# Nanobody substitutions against an LCCL domain protein

A tryptophan in a loop marks this binding site, alongside an aspartate, a tyrosine and a second tryptophan. The target is an LCCL domain-containing protein from Roseibacterium elongatum, and the binder is a nanobody. All structures and binding outcomes here are computed, and none is measured.

Target sequence: MLAVAGLAAPALADWTASPQSMGLAGQVGQGFPYQCPPTGAVSQVIWGSGHYTSDSAICPAAVHAGRIDVAPGGVVSVVVTGPQTAYGGISRFGVTSNAYGAWDQSYGFR

Starting nanobody: QVQLQESGGGLVQAGGSLRLSCAVSGSFFSINSVGWYRQAPGKQREFVASITSGGSTYYRDSVKGRFTISRDNAKNTVYLQMNSLKPEDTAVYYCNAVVTSIGDPGIRGSYWGQGTQVTVSS

Structure prediction before any mutation:
């Protein structure tokens, strides 16, 4: 870590959250806003294109989906969805997502 | 391969405290998140708390203010400090880790421990 103090940077921490880690992945059809702070990290691995696995980090996925840019960040509307049999991997807007087979909890952006 | 070992469960009176531990071992994986879930007889498994690789923490509303999740990176161990325990907290508590292979990010897994029983008597 680049941080010198014993406290983690809030922006880095906020860019690691997923619907699964927030305990919201099972609420299919529910939407919620999520604030992505400026200058976050896109290093977390994500899976999908347009629809992402529930453990994909929201803010990197939001950049990948074209909803925000890393520098300014922004607020996105997340919609929890159900299972998918496949997720496509592709590079978009400087973020590379990975392919995956079946996963039982997903999300997208409104 | 990743292995999870829970410990710290037991019998405690209402109002008491317990500290659960989840020791995560293995090589060639990075840990995306570690979470605690619980399941009482006849009920669905439910989310309790989680901590991400970035240090963000999340809690089920009914445990906020009573439970604290934390991580000791030197020991690869995640803790759940449970204070002000109530009979409705009685359940088997499971640790879950979501991981990604260091060499192939398309390879990942969700791993569960065997569970540890927490019983809160009134």
């Amino acid at each position: 870590m680049l941080a010198v103090a014993g406290l983690a940077a809030p922006a880095l921490a906020d860019w690691t959250a997923s619907p699964q880690s927030m305990g919201l992945a099972g609420q299919v059809g529910q939407g919620f806003p999520y604030q992505c702070p400026p200058t976050g990290a896109v290093s977390q691995v994500i899976w999908g294109s347009g629809h992402y696995t529930s453990d994909s980090a929201i803010c990197p996925a939001a950049v990948h989906a074209g909803r925000i840019d890393v520098a300014p960040g922004g607020v996105v509307s997340v919609v929890v969805t159900g299972p998918q049999t496949a997720y496509g991997g592709i590079s978009r807007f400087g973020v590379t997502s990975n392919a995956y087979g079946a996963w039982d909890q997903s999300y997208g952006f409104r | 391969q990743v292995q999870l070992q829970e410990s710290g469960g037991g019998l405690v009176q209402a109002g008491g405290s317990l500290r659960l531990s989840c020791a995560v071992s293995g090589s060639f994986f990075s840990i995306n998140s570690v979470g605690w879930y619980r399941q009482a007889p006849g009920k669905q498994r439910e989310f309790v708390a989680s901590i991400t690789s970035g240090g963000s923490t999340y809690y089920r509303d009914s445990v906020k203010g009573r439970f604290t999740i934390s991580r000791d990176n030197a020991k690869n161990t995640v803790y759940l400090q449970m204070n002000s325990l109530k009979p409705e907290d009685t359940a088997v508590y499971y640790c879950n880790a979501v991981v990604t292979s260091i060499g192939d990010p398309g390879i990942r897994g969700s791993y569960w421990g065997q569970g540890t029983q927490v019983t809160v008597s009134s």

Numbering is sequential along each chain, and substitutions are always in the binder.

At the start, the binder's CDR3 meets that tryptophan, W47, and target V45, T53, D55, N98, Y100 and W103. CDR2 reaches target T16, A17, Q44 and the helical S21 and M22, while framework F47 rests against target M22 and G23. Each variant is compared with the working design, the best so far, which is initially the starting nanobody.

## Y58R

Y58R versus the working design: the predicted binding advantage goes to the working design. The CDR2 tyrosine lies across target A17, S21 and M22, and with arginine no reliable complex emerges. A flexible, charged chain probably suits this uncharged patch poorly.

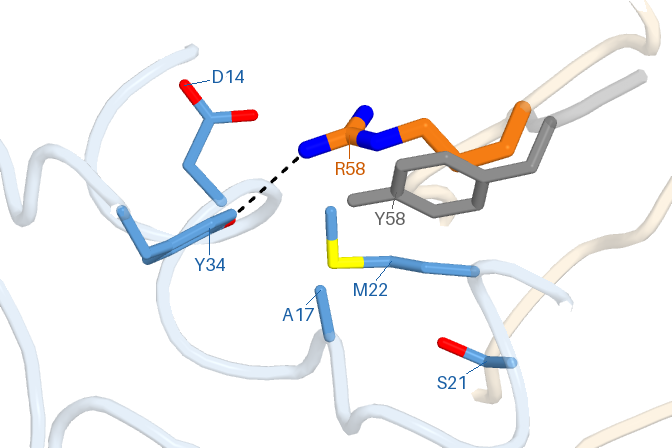
Y58R near target A17, S21 and M22, with the old side chain gray, the new one orange and target residues blue. Throughout, dashed lines are the polar contacts of just the one model drawn; only those that persist from model to model count as bonds in the text.

## R108L

What R108L produces is much weaker predicted binding. The CDR3 arginine nestles among target W47, T53, Y100 and W103 and forms a salt bridge with target D55. The leucine variant cannot be placed reliably, perhaps because leucine offers the aspartate no polar partner.

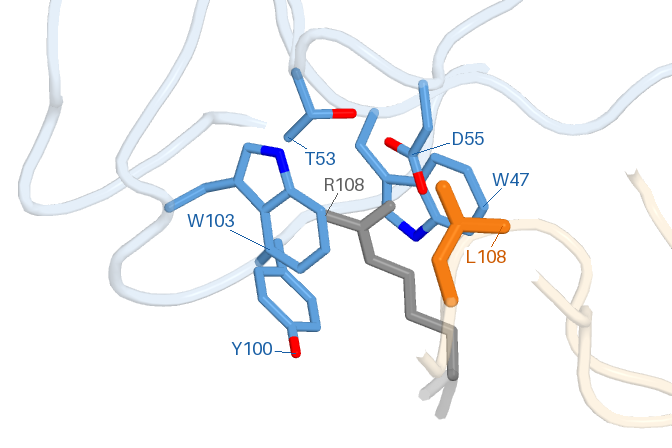
R108L overlaid on the earlier pose, with target W47, T53, D55, Y100 and W103.

## Y58L

The Y58L change hurts modelled binding badly. The tyrosine's contacts with target A17, S21 and M22 give way to an uncertain binding mode. Hydrophobicity alone seems insufficient, which points to the ring's shape or reach.

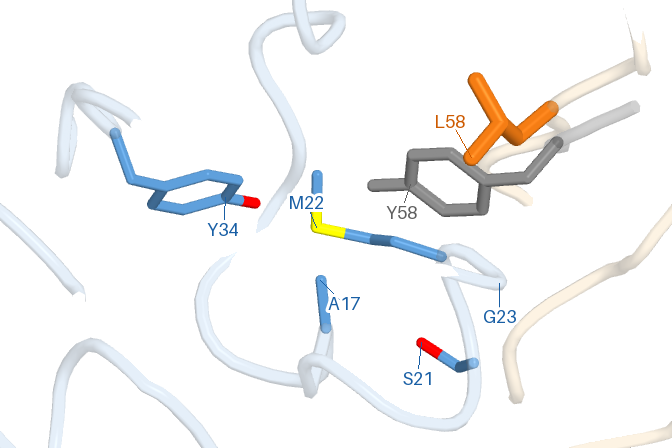
Y58L beside target A17, S21 and M22.

## N96V

Our model suggests that N96V leaves recognition about the same, and it is not kept. The CDR3 asparagine grazes target Q20, whereas valine has no consistent partner. The binder shifts: its N32 gains a hydrogen bond to target Q44, and its T52 gains one to target D14 and touches A17. Binder S50 and V98 lose packing against target S21 and D55, respectively, so gains and losses may cancel.

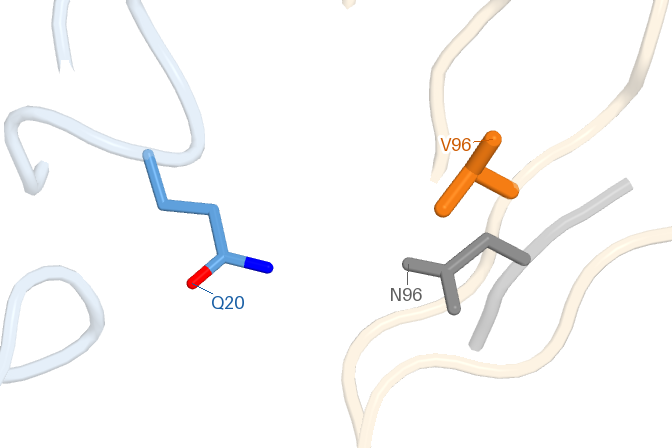
N96V near target Q20.

## N32K

For the N32K variant, predicted affinity rises. The CDR1 asparagine only brushes target Q44 and W47. Lysine hydrogen-bonds to Q44 and the backbone of target V45 and D55, and lies against W47 and D55. Its length and amine tip probably outweigh the loss of binder P105's backbone hydrogen bond to W47. N32K joins the working design.

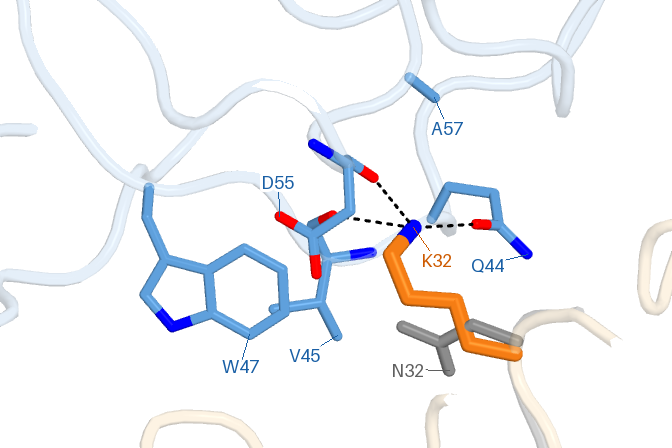
N32K among target Q44, V45, W47 and D55.

## S56G/R108K

Looking at S56G/R108K, the computed binding verdict is favorable. In CDR2, glycine trades serine's packing against target A13 for faint contact with A13 and T16. In CDR3, lysine keeps arginine's salt bridge to target D55, hydrogen bond to T53 and contact with the aromatic rings, and its backbone adds a hydrogen bond to target Y100. Neither substitution can be credited alone, and both are carried forward.

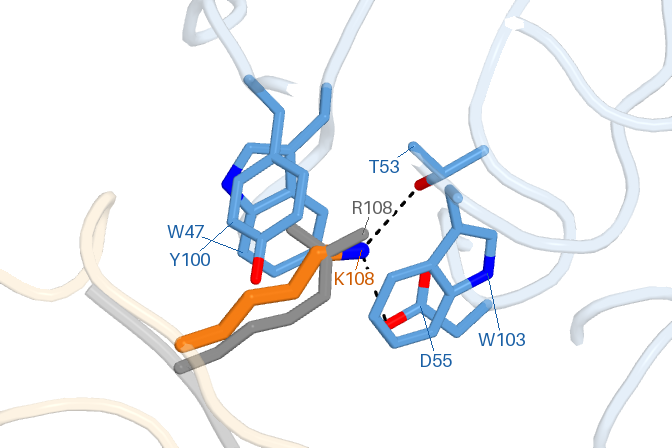
R108K among target W47, T53, D55, Y100 and W103.

## Y58S

Between Y58S and the working design, predicted binding favors the working design. Serine still meets target M22 but gives up tyrosine's contacts with A17 and S21. It appears too small to cover the patch.

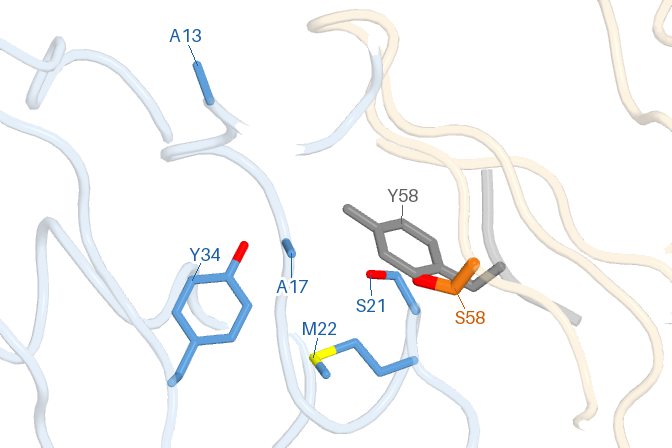
Y58S beside target A17, S21 and M22.

## K32M

K32M produces far weaker modelled binding. Lysine leans on target W47 and hydrogen-bonds to Q44 and the D55 backbone, while methionine yields no dependable complex. Methionine is nearly as long but lacks the amine, suggesting that reach needs a polar tip here.

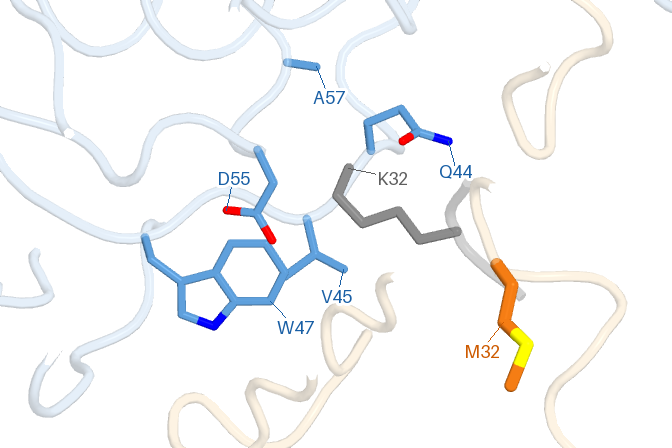
K32M overlaid on the earlier pose, with target Q44, V45, W47 and D55.

## P105W

The P105W change severely hurts predicted binding. The CDR3 proline sits against target V45, whereas tryptophan only skims V45 and W47. The binder shifts, and its T100 loses contact with W47. Losing proline's rigid ring may disturb the loop.

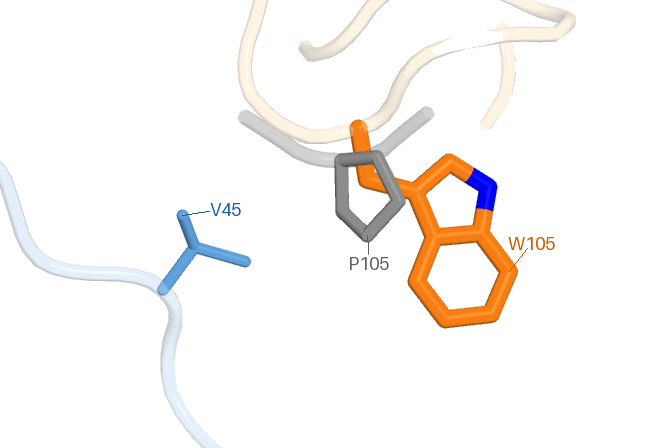
P105W next to target V45.

## G55A/Y58R

Our model suggests that G55A/Y58R greatly hinders recognition. Binder G55 in CDR2 has only marginal contact with target A13, while Y58 covers target A17, S21 and M22. With both replaced, the complex is uncertain. Y58R was already unfavorable in the starting nanobody, but alanine's share cannot be separated.

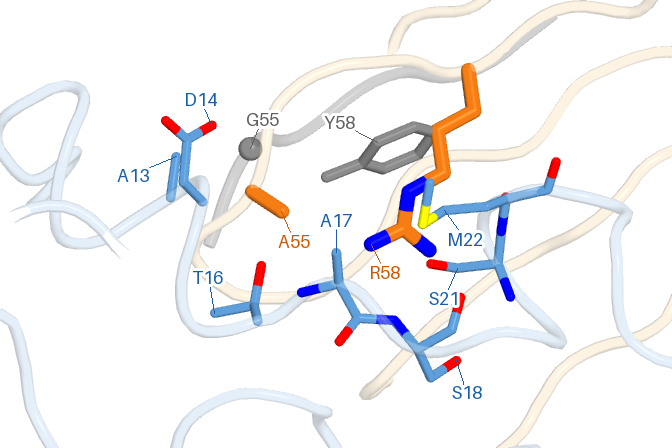
G55A/Y58R overlaid on the earlier pose, with target A13, A17, S21 and M22.

## T100I

For the T100I variant, predicted affinity stays roughly level. Threonine and isoleucine both rest against target W47 from CDR3, so a branched side chain seems adequate with or without a hydroxyl. The working design keeps threonine.

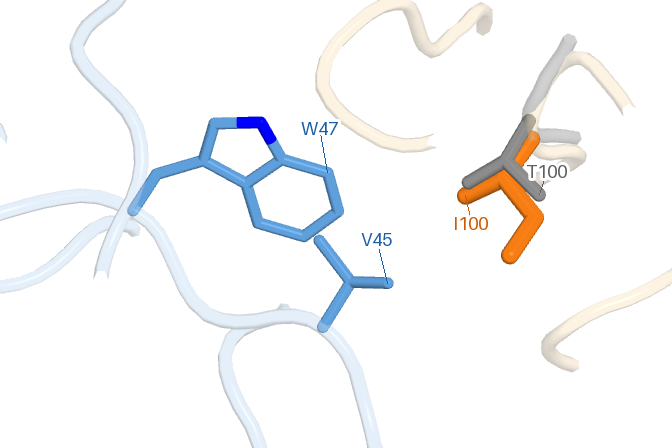
T100I beside target V45 and W47.

## S50D/G54S

For S50D/G54S, the computed binding verdict is strongly unfavorable. In CDR2, S50 touches target S21 and hydrogen-bonds to its backbone, while G54 passes lightly by target A13 and T16. The variant has no trustworthy placement. Aspartate may put an unpartnered charge against the helix, or the loop may need glycine; the pair cannot distinguish these.

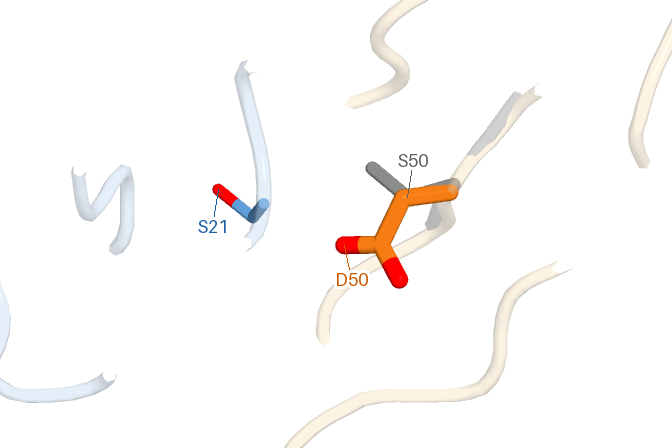
S50D overlaid on the earlier pose, with target S21.

## P105Q

P105Q versus the working design: the working design has the predicted binding advantage. Glutamine touches target V45 just as proline does, so the contacts do not explain the drop.

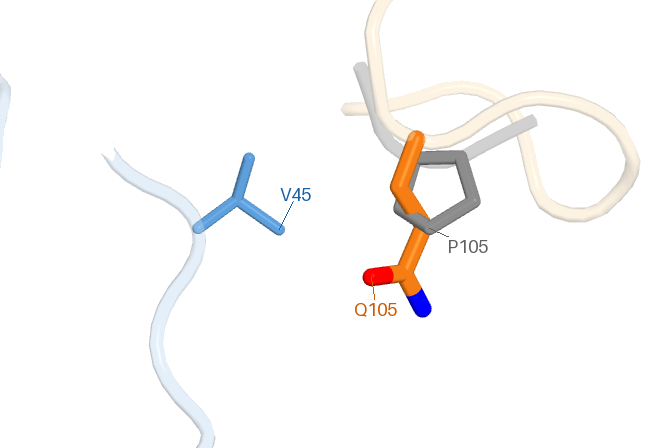
P105Q next to target V45.

## P105M

What P105M produces is much weaker predicted binding. Methionine also preserves the contact with target V45. With aromatic, polar and flexible hydrophobic replacements all losing, proline's likely contribution is the shape it gives CDR3.

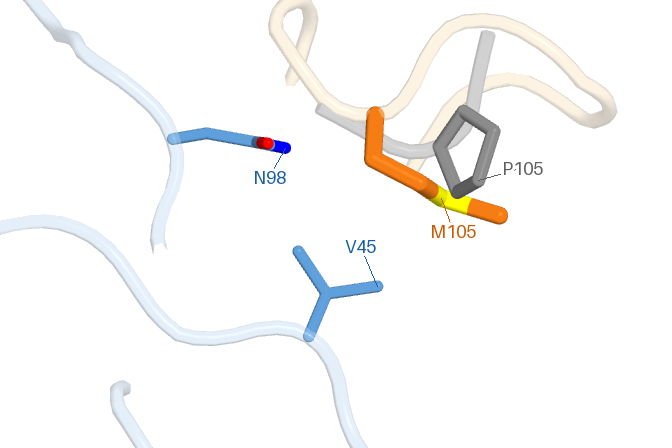
P105M near target V45 and N98.

## G55F/K108H

The G55F/K108H change is roughly neutral for modelled binding, and it is not kept. Phenylalanine only grazes target A8 and A13, adding little to glycine's faint contact. Histidine stays among the target's aromatic rings and keeps the backbone hydrogen bond to Y100. It loses the hydrogen bond to target T53 and replaces the D55 salt bridge with a hydrogen bond, while binder V98 gains contact with D55. A polar partner for the aspartate may suffice, although the two substitutions could offset each other.

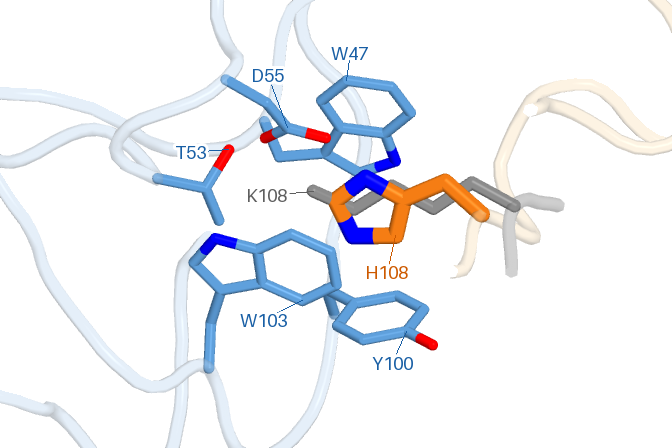
K108H among target W47, T53, D55, Y100 and W103.

## Y58S/G106T

Our model suggests that Y58S/G106T sharply hinders recognition. Serine loses tyrosine's contact with target A17 and scarcely reaches S21 and M22. In CDR3, threonine keeps glycine's backbone hydrogen bond to target W47 and adds contact with target N98, but binder K32 loses its hydrogen bond to target Q44. The drop exceeds that of Y58S alone, so threonine probably adds a cost in this setting.

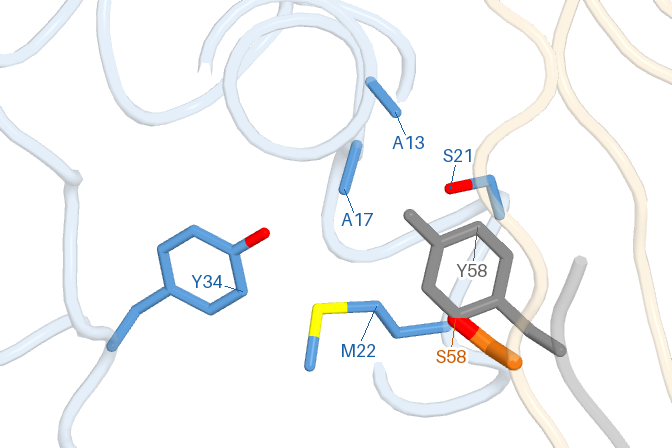
Y58S, from the paired variant, beside target A17, S21 and M22.

## T52L

For the T52L variant, predicted affinity rises. In CDR2, leucine gives up threonine's hydrogen bond to target T16 but lies against both T16 and S21. The binder shifts, bringing its V98 against target W103, while its K32 and S53 lose hydrogen bonds to target Q44. Broader nonpolar contact plausibly repays those losses. T52L is kept.

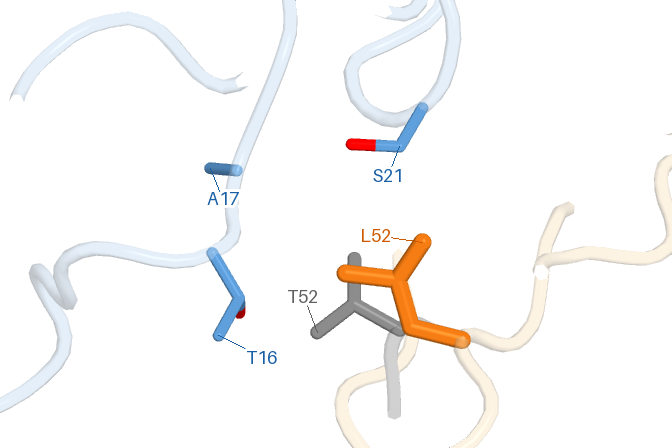
T52L beside target T16, A17 and S21.

## What the predictions favor

The best design is N32K/T52L/S56G/R108K, predicted to bind far better than the start, with a confidently modelled interface.

Final nanobody: QVQLQESGGGLVQAGGSLRLSCAVSGSFFSIKSVGWYRQAPGKQREFVASILSGGGTYYRDSVKGRFTISRDNAKNTVYLQMNSLKPEDTAVYYCNAVVTSIGDPGIKGSYWGQGTQVTVSS

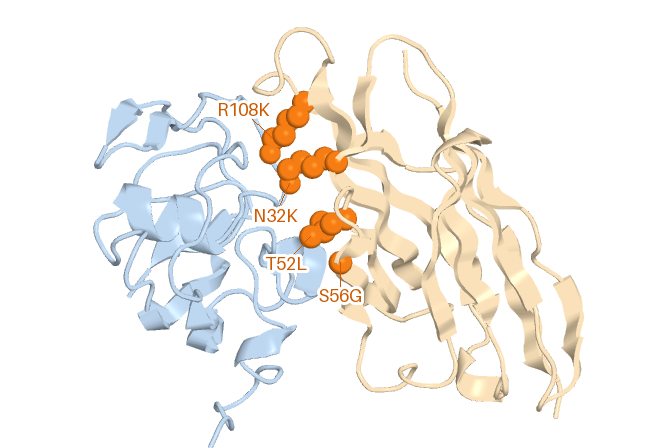
The whole final complex, with the target pale blue, the binder pale orange and side chains that differ from the start as orange spheres.

Around target W47 and D55, the predictions favor side chains that can lie along aromatic rings and offer a polar tip. In the final design, binder K32 and K108 both touch W47 and form salt bridges with D55. K108 also meets target T53, Y100 and W103, and binder V98 and S110 add cover on W103. Histidine at binder position 108 is tolerated alongside G55F. Binder P105 rests against target V45, and the backbone of binder G106 hydrogen-bonds to W47.

From target T16 to G23, the predictions favor broad, uncharged contact: tyrosine at binder position 58 and leucine at 52, supported by framework F47 and by S50's hydrogen bond to the target S21 backbone.

They argue against purely hydrophobic side chains at binder positions 32 and 108, replacing P105, and exchanging Y58 for a small, aliphatic or charged residue. S50D, G54S, G55A and G106T also warrant caution, though each loses only as part of a pair.